# Side-chain changes in a minibinder for a Thermomonas DUF2884 protein

The target is a DUF2884 family protein from Thermomonas. Its binding site is mostly helical, rich in glycine, alanine and larger nonpolar residues, with an acidic stretch and a loop alongside.

Target sequence: MIRLPHILLLTALPLAACSQPTPPPSAAAPTNAPRGLIAEQVDKALTQARKELRERNLSLNSELHIGDHTTARHAEARSLPKAEITPQGDLLIEGTPVPITPAQRQQLLDYRTQMIALAEAGMEIGLQGAEIAGDALKGALGAALGGEQAQQAFERRMEAKGQALETQARALCARLPALQARQQALAAALPAFRPYARITQADIDDCLSKQNGKSGAAVLSD

The starting design is an 83-residue minibinder that meets this site with helix 3, helix 4 and the loop between them.

Starting sequence: NKEKIVELINKIKRQFEKAGNKEAAELMNDLAEETAEGEGYDVEKIEQVLEQAAFYAKYGGPRDVYKEVYRLMVEIAKLLLSN

Predicted structure:
Amino acid sequence: MIRLPHILLLTALPLAACSQPTPPPSAAAPTNAPRGLIAEQVDKALTQARKELRERNLSLNSELHIGDHTTARHAEARSLPKAEITPQGDLLIEGTPVPITPAQRQQLLDYRTQMIALAEAGMEIGLQGAEIAGDALKGALGAALGGEQAQQAFERRMEAKGQALETQARALCARLPALQARQQALAAALPAFRPYARITQADIDDCLSKQNGKSGAAVLSD
Amino acid sequence: NKEKIVELINKIKRQFEKAGNKEAAELMNDLAEETAEGEGYDVEKIEQVLEQAAFYAKYGGPRDVYKEVYRLMVEIAKLLLSN
Repeated sequence: MIRLPHILLLTALPLAACSQPTPPPSAAAPTNAPRGLIAEQVDKALTQARKELRERNLSLNSELHIGDHTTARHAEARSLPKAEITPQGDLLIEGTPVPITPAQRQQLLDYRTQMIALAEAGMEIGLQGAEIAGDALKGALGAALGGEQAQQAFERRMEAKGQALETQARALCARLPALQARQQALAAALPAFRPYARITQADIDDCLSKQNGKSGAAVLSD
Repeated sequence: NKEKIVELINKIKRQFEKAGNKEAAELMNDLAEETAEGEGYDVEKIEQVLEQAAFYAKYGGPRDVYKEVYRLMVEIAKLLLSN
């Protein structure tokens, strides 16, 4: 489940569609085919989300979702104090900085950087999914005109695009062992971080198994 | 055509329910209710919501679910173009 694109899709699209006439086709030289409505909105949202991800504190209580897989499940995090890593590498517990060494700060920054990179890769998969959705609408209209063979060709193309996204989602799961290792190193170096080192080998195995036959973007959710 | 379109929208809704995608199912339910209430139907609105459904189909379910959603989109498209 994509929390950020989902929120934007549910709340913005119906109202925007009601209040925004489609731009006239002659408004600009159409040298590139326009993206579908979803892909354009997702791209704009991801631009803002990337900026916020790099500027905001990284929550340590968040769940990581890759398709149907959930790592660091929110239910277990609910009993933990709110914890965050700032862009400057401070660990905050309930808003209060924990005393840390420069080496611990660097480990916190490295972990934050890897988490942000994973989220950005998942956002890119989400954008590709949104572009595929625009292609699906146009393809369904074309298939409706083209008869049974066109319908079957459309369905095969969409299956192939879905399998490509599944492969990318499995590649995101392959990043979890490195994140787990950084969590363990932080837990060893900084006791205040230890309760938040919640990625397990079972999570990694479950992530990989759940991408077979499905596709999805990665998202951090509270 | 309106009754058939609403029936097909509800079939897509049930595919999302089967996949456990409550948000996509609610989207389809809202479209079905909106489409059923009027004397006619808004083709542009249906197309916009179908694009959103295609997005959810890839993120919300097994291959047999999203393959059926895409097939149902073609059936709806046939009805929209036959008007």

Every structure and binding outcome here comes from computational prediction, and none is measured. Each variant mutates the template, meaning the best binder so far, and is compared with it.

1. Do Glu47 to Ala, Tyr56 to Phe and Arg63 to Lys reduce the binder's affinity? Result: Yes, predicted affinity falls. In the template, Glu47 rests on target Leu137, Tyr56 grazes target Leu9, and Arg63 forms salt bridges with target Glu159 and Glu166. Lysine keeps the charge but lacks arginine's broad hydrogen-bonding head, which may matter. However, the variant cannot be placed reliably, and no single mutation can be blamed.

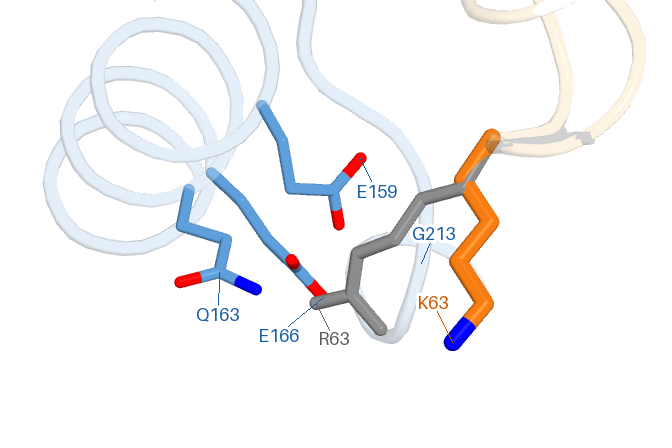
Arg63 to Lys, overlaid on the template's pose near target Glu159 and Glu166, with the old side chain gray, the new one orange and target residues blue. Each close-up shows one of several predicted models, with close polar atoms joined by dashes; the text counts only contacts that most of the models share.

2. Is the Glu51 to Leu variant better, worse or the same as the template? Result: Worse, by prediction. From helix 3, Glu51 hydrogen-bonds to the backbone of target Leu37 and Ile38 and lies against target Ala133 and Gly134. A leucine side chain cannot make those bonds, a plausible cause, although its own contacts are uncertain.

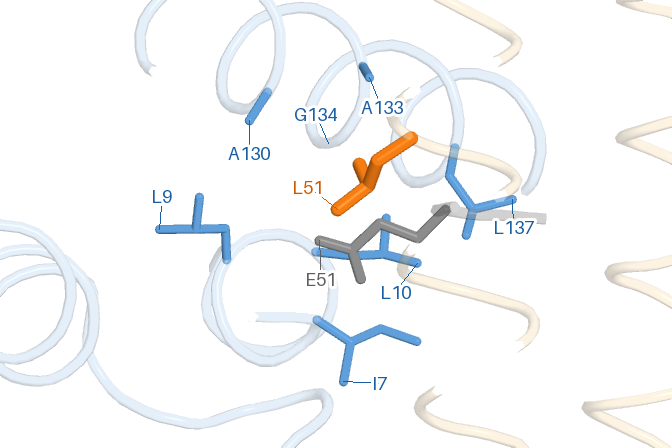
Glu51 to Leu, with target Ala133, Gly134 and Leu137.

3. Would Glu51 to Asn strengthen the binder's grip? Result: No, the modelled grip weakens. Asparagine can form hydrogen bonds, but it is shorter than glutamate and uncharged. No dependable pose emerges, so we can only infer that polarity alone does not satisfy the target backbone.

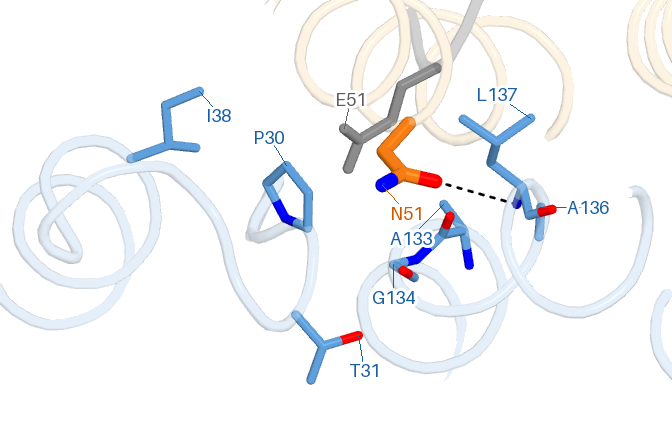
Glu51 to Asn, with target Ile38, Ala133 and Gly134.

4. Do Glu23 to Thr, Glu51 to Leu and Tyr59 to Phe disrupt association with the target? Result: Yes, association is predicted to suffer. Glu23, in helix 2, only brushes target Met1, while Tyr59, in the loop, hydrogen-bonds to the backbone of target Ile125 and Gly126. Phenylalanine lacks tyrosine's hydroxyl, but the new contacts are unresolved, and Leu51, already unfavorable alone, could account for the decline.

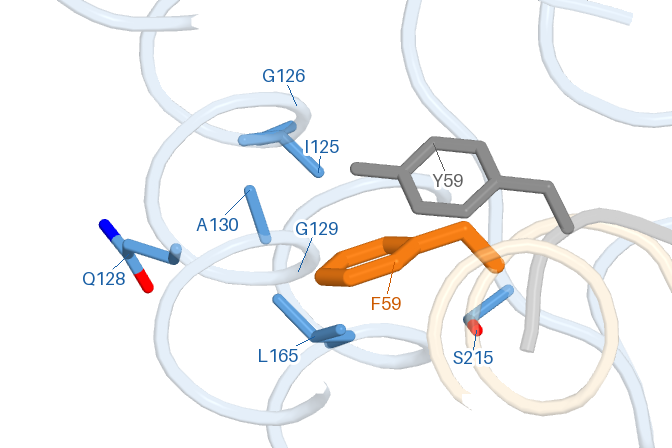
Tyr59 to Phe, overlaid on the template's pose near target Ile125 and Gly126.

5. Are Tyr59 to Met, Pro62 to Asp and Arg63 to Ala worth making? Result: Probably not; binding is predicted to fall. The set removes the Tyr59 hydroxyl and the Arg63 salt bridges, and replaces a rigid loop proline that skims target Gly213 and Lys214. A more negative binder may suit the acidic stretch poorly, but there is no trustworthy pose to confirm it.

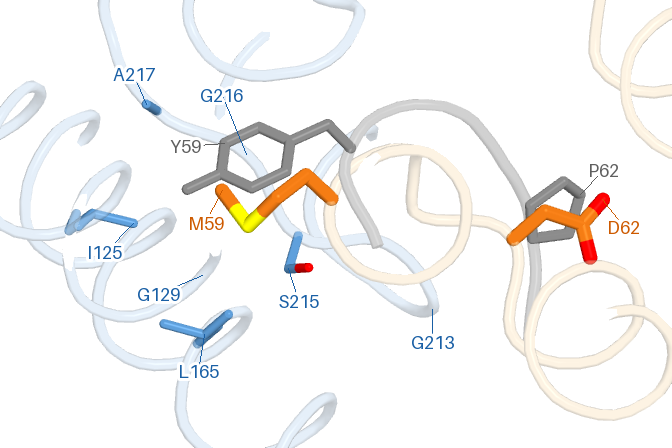
Tyr59 to Met and Pro62 to Asp, overlaid on the template's pose near target Ile125, Gly129 and Gly213.

6. Do Gln48 to Trp, Gly61 to Asn and Tyr70 to Arg reduce affinity? Result: Yes, computed affinity drops. In the template, Gln48 leans on target Leu37, Gly61 grazes target Gly213 and Lys214, and Tyr70 sits against target Phe154 and Met158. Trading a ring for a charge beside that nonpolar pair looks costly, though the variant's placement is uncertain and any of the three could contribute.

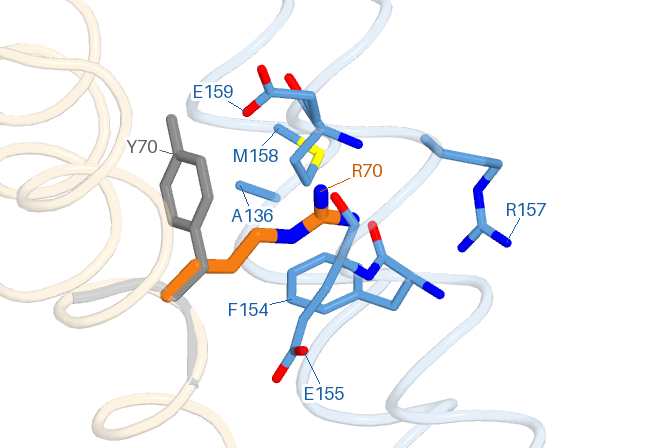
Tyr70 to Arg, overlaid on the template's pose near target Phe154 and Met158.

7. Does the Glu51 to Ile variant bind better, worse or the same? Result: Worse, the prediction says, so the starting design remains the template. Isoleucine yields no reliable pose either. All three replacements lack the carboxylate, suggesting that its bonds to the backbone of target Leu37 and Ile38 help anchor the binder.

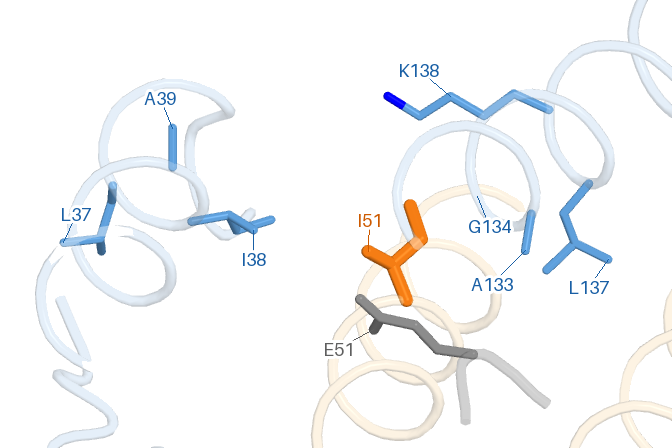
Glu51 to Ile, with target Leu37, Ile38 and Leu137.

8. Would Tyr66 to Arg strengthen the grip? Result: Yes, predicted binding strengthens, and this variant becomes the template. Tyr66, in helix 4, makes only glancing contact with the acidic stretch, whereas arginine forms salt bridges with target Glu159 and Glu166. The binder shifts, losing the backbone hydrogen bond from its Lys58 to target Ser215 and some packing by its Tyr59, but the charge pairing apparently outweighs that.

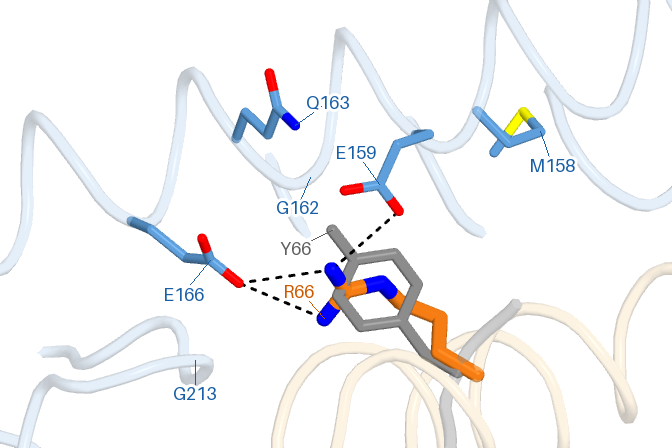
Tyr66 to Arg, with target Glu159 and Glu166.

9. Does Lys58 to Val disrupt association? Result: No, predicted association improves greatly, and the mutation is carried forward. At the end of helix 3, Lys58 lies against target Gly129 and Leu165. Valine fits against target Gly129 and Ile132, and its backbone regains the hydrogen bond to target Ser215. Binder Arg66 also settles onto target Gly162. A compact nonpolar side chain probably suits this uncharged patch better than a long, charged one.

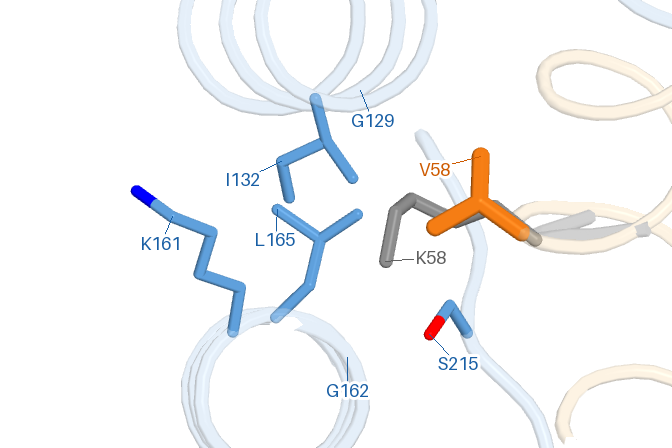
Lys58 to Val, with target Gly129, Ile132, Leu165 and Ser215.

10. Is Asn21 to Leu worth making? Result: Not for binding; little change is expected, and the template stays. Neither residue at this loop position holds a steady contact. The pose shifts, bringing binder Pro62 onto target Lys214 while binder Arg66 loses its bridge to target Glu159 and its contact with target Gly162, with no clear net effect.

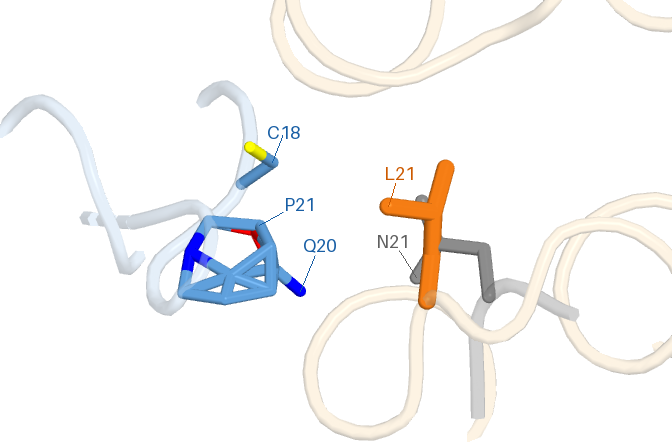
Asn21 to Leu, with target Cys18, Gln20 and Pro21.

11. Do Tyr56 to His, Tyr59 to Met and Leu81 to Ala reduce affinity? Result: No, they raise predicted affinity, and all three enter the template. Position 56 has no steady contact before or after. Met59 gives up tyrosine's hydrogen bonds and nestles against target Ile125, Gly129 and Gly216. Ala81 loses most of leucine's contact with target Leu141 and Leu145, while binder Glu47 picks up that same Leu141. Flexible methionine may fit the glycine-rich surface well, but the contacts do not clearly explain the gain.

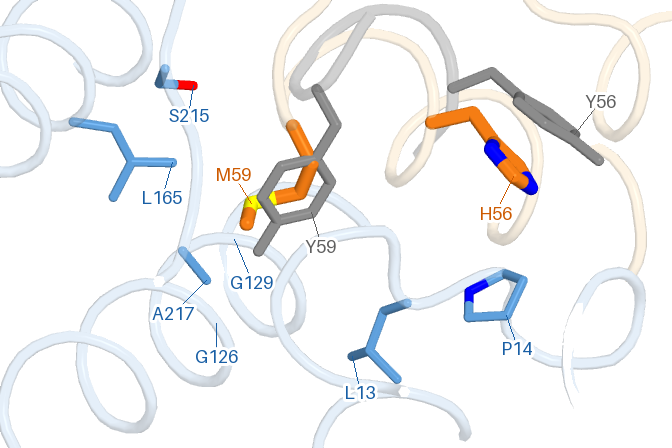
Tyr59 to Met and Tyr56 to His, with target Leu13, Gly126, Gly129 and Ser215.

12. Is a variant with Met59 to Phe, Arg63 to Ala and Met73 to Phe better, worse or the same? Result: Predicted binding is worse, so it is set aside. Phe59 touches more of the target, but Ala63 loses the salt bridge to target Glu166. Phe73 only skims the patch of target Ala136, Leu137 and Ala140 where methionine sits snugly. Either loss could matter, as could contacts that helix 3 also sheds.

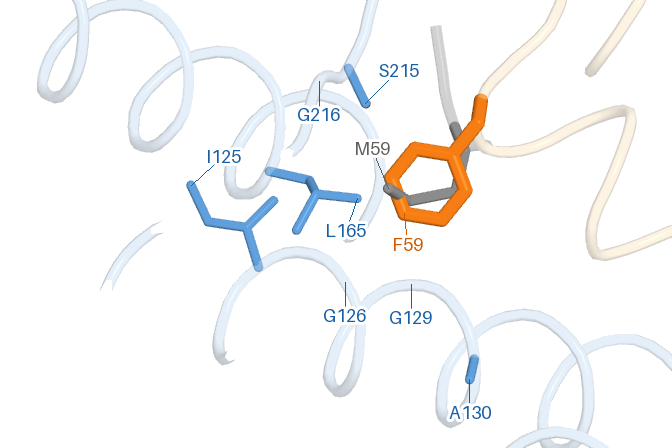
Met59 to Phe, with target Ile125, Gly129 and Leu165.

13. Would His56 to Tyr strengthen the grip? Result: No, modelled binding stays roughly level, and His56 remains. Histidine has no lasting contact, and tyrosine merely brushes target Leu4. This reversal suggests that the gain in variant 11 comes from position 59, position 81 or both.

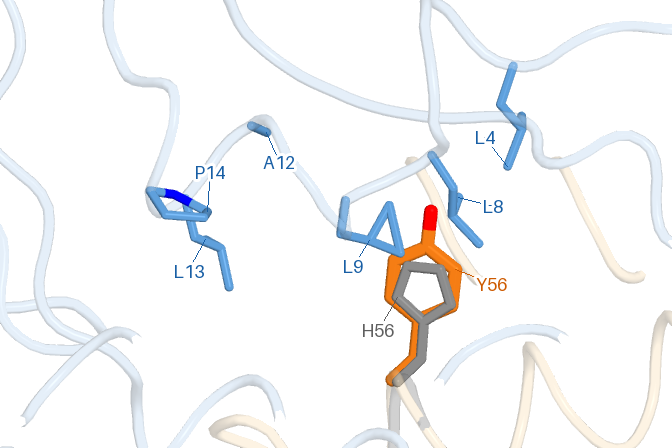
His56 to Tyr, with target Leu4, Leu8 and Leu9.

14. Do Glu47 to Leu, Gln48 to Glu and Gln52 to Leu disrupt association? Result: No, predicted association is about the same, and the template stands. Along helix 3, Leu47 keeps target Leu137 but lets go of Leu141, Glu48 only grazes target Leu37, and Leu52 meets target Ile38 as glutamine does. These positions seem tolerant, at least in combination.

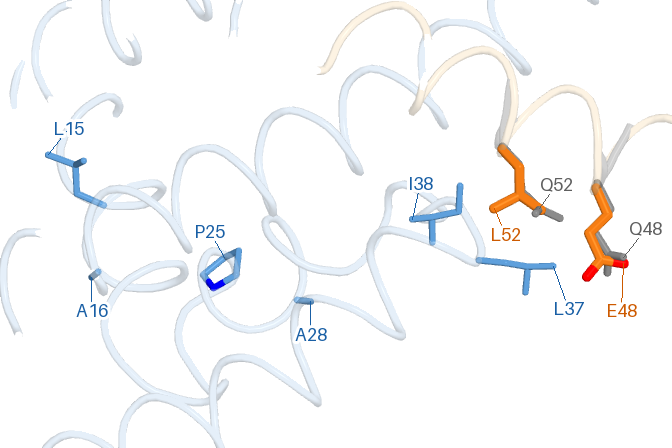
Gln52 to Leu and Gln48 to Glu, with target Pro25, Leu37 and Ile38.

15. What about Leu50 to Met: worth it? Result: Not for binding; no real change is predicted, so Leu50 stays. Methionine lies against target Leu137, which leucine hardly reaches, but binder Met73 loses its contact with that residue. One contact may simply replace the other.

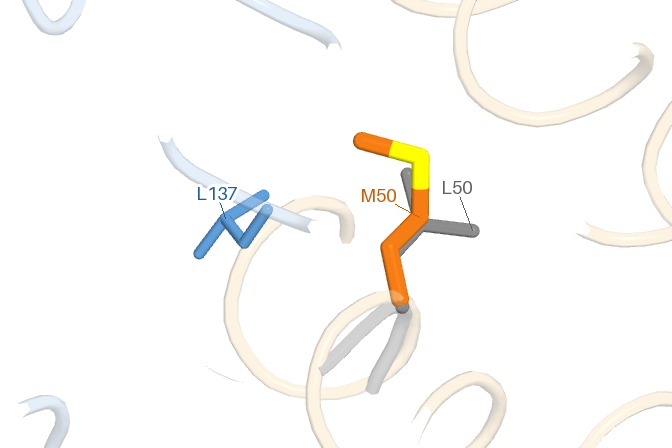
Leu50 to Met, with target Leu137.

16. Does Phe55 to Tyr reduce affinity? Result: No, computed affinity is much the same, and Phe55 is retained. Both rings cover target Gly129, Ala130 and Ala133, though tyrosine loses target Ile38. A backbone hydrogen bond with target Ser215 moves from binder Gly60 to Met59. The ring appears to do the work, with no benefit from the hydroxyl.

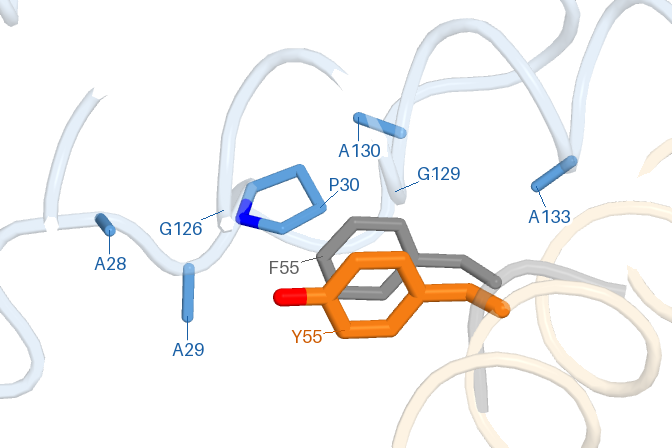
Phe55 to Tyr, with target Gly129, Ala130 and Ala133.

17. Is a variant with Glu47 to Pro, Gln48 to Met and Val74 to Leu better, worse or the same? Result: About the same by prediction, so it is not adopted. Despite a shift in pose, Pro47 still meets target Leu137 and Met48 meets target Leu37. Leu74 touches target Ala140, Ala143, Gln151 and Phe154, just as valine does. Keeping these partners may explain the even outcome.

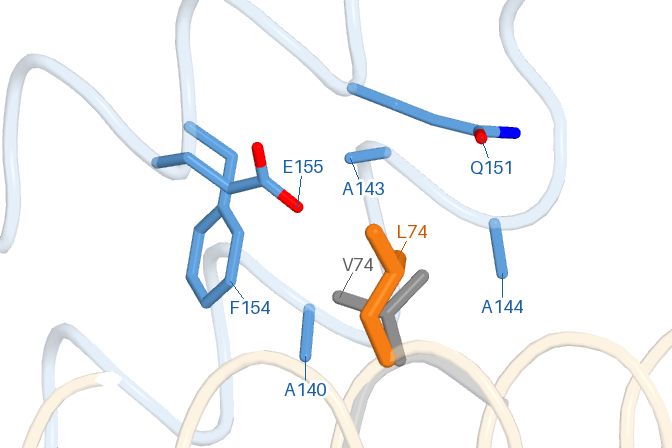
Val74 to Leu, with target Ala140, Ala143, Gln151 and Phe154.

18. Does Glu44 to Ile disrupt association? Result: No, modelled association is essentially unaffected, and the template is unchanged. Neither side chain engages the target steadily from this spot in helix 3, so the added nonpolar surface presumably finds no partner. Binder Met59 slips off target Gly129 without evident cost.

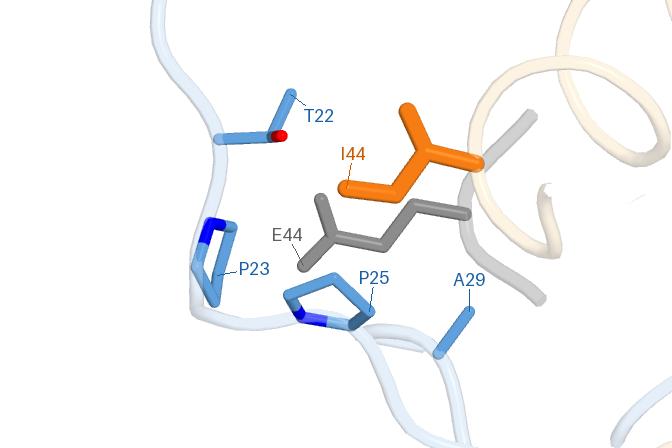
Glu44 to Ile, with target Thr22, Pro23 and Pro25.

The best design overall is variant 11, predicted to bind far better than the start. It carries Tyr56 to His, Lys58 to Val, Tyr59 to Met, Tyr66 to Arg and Leu81 to Ala.

Final sequence: NKEKIVELINKIKRQFEKAGNKEAAELMNDLAEETAEGEGYDVEKIEQVLEQAAFHAVMGGPRDVRKEVYRLMVEIAKLLASN

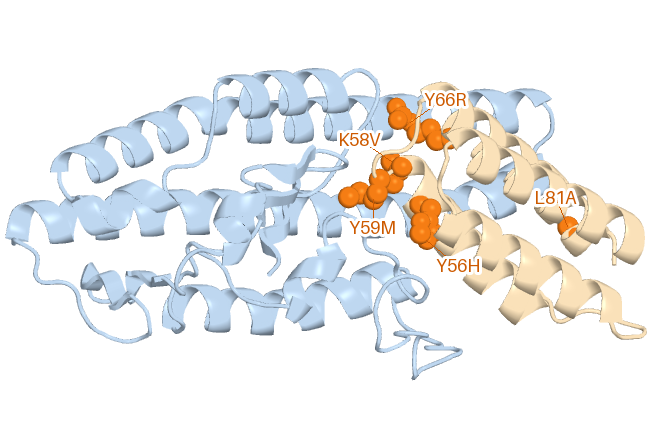
The final complex, with the target pale blue, the binder pale orange and side chains that differ from the start as orange spheres.

For this target, the predictions most clearly favor three binder residues. Glu51 offers a carboxylate to the backbone of target Leu37 and Ile38. Val58 sets a compact nonpolar group against target Gly129 and Ile132. Arg66 pairs with target Glu159 and Glu166, with support from binder Arg63.

Around them, the favored interface is largely nonpolar. It has an aromatic ring at binder position 55, methionines at 59 and 73, tyrosine at 70 and valine or leucine at 74, although the evidence for all but 55 comes from combined mutations.

The predictions argue against replacing binder Glu51 with a nonpolar or shorter neutral residue. More tentatively, they discourage giving up Arg63, putting a charge at 70 or placing a rigid ring at 73. Extra nonpolar character at binder positions 21, 44, 47, 48 and 52 brings no expected gain in the variants tried.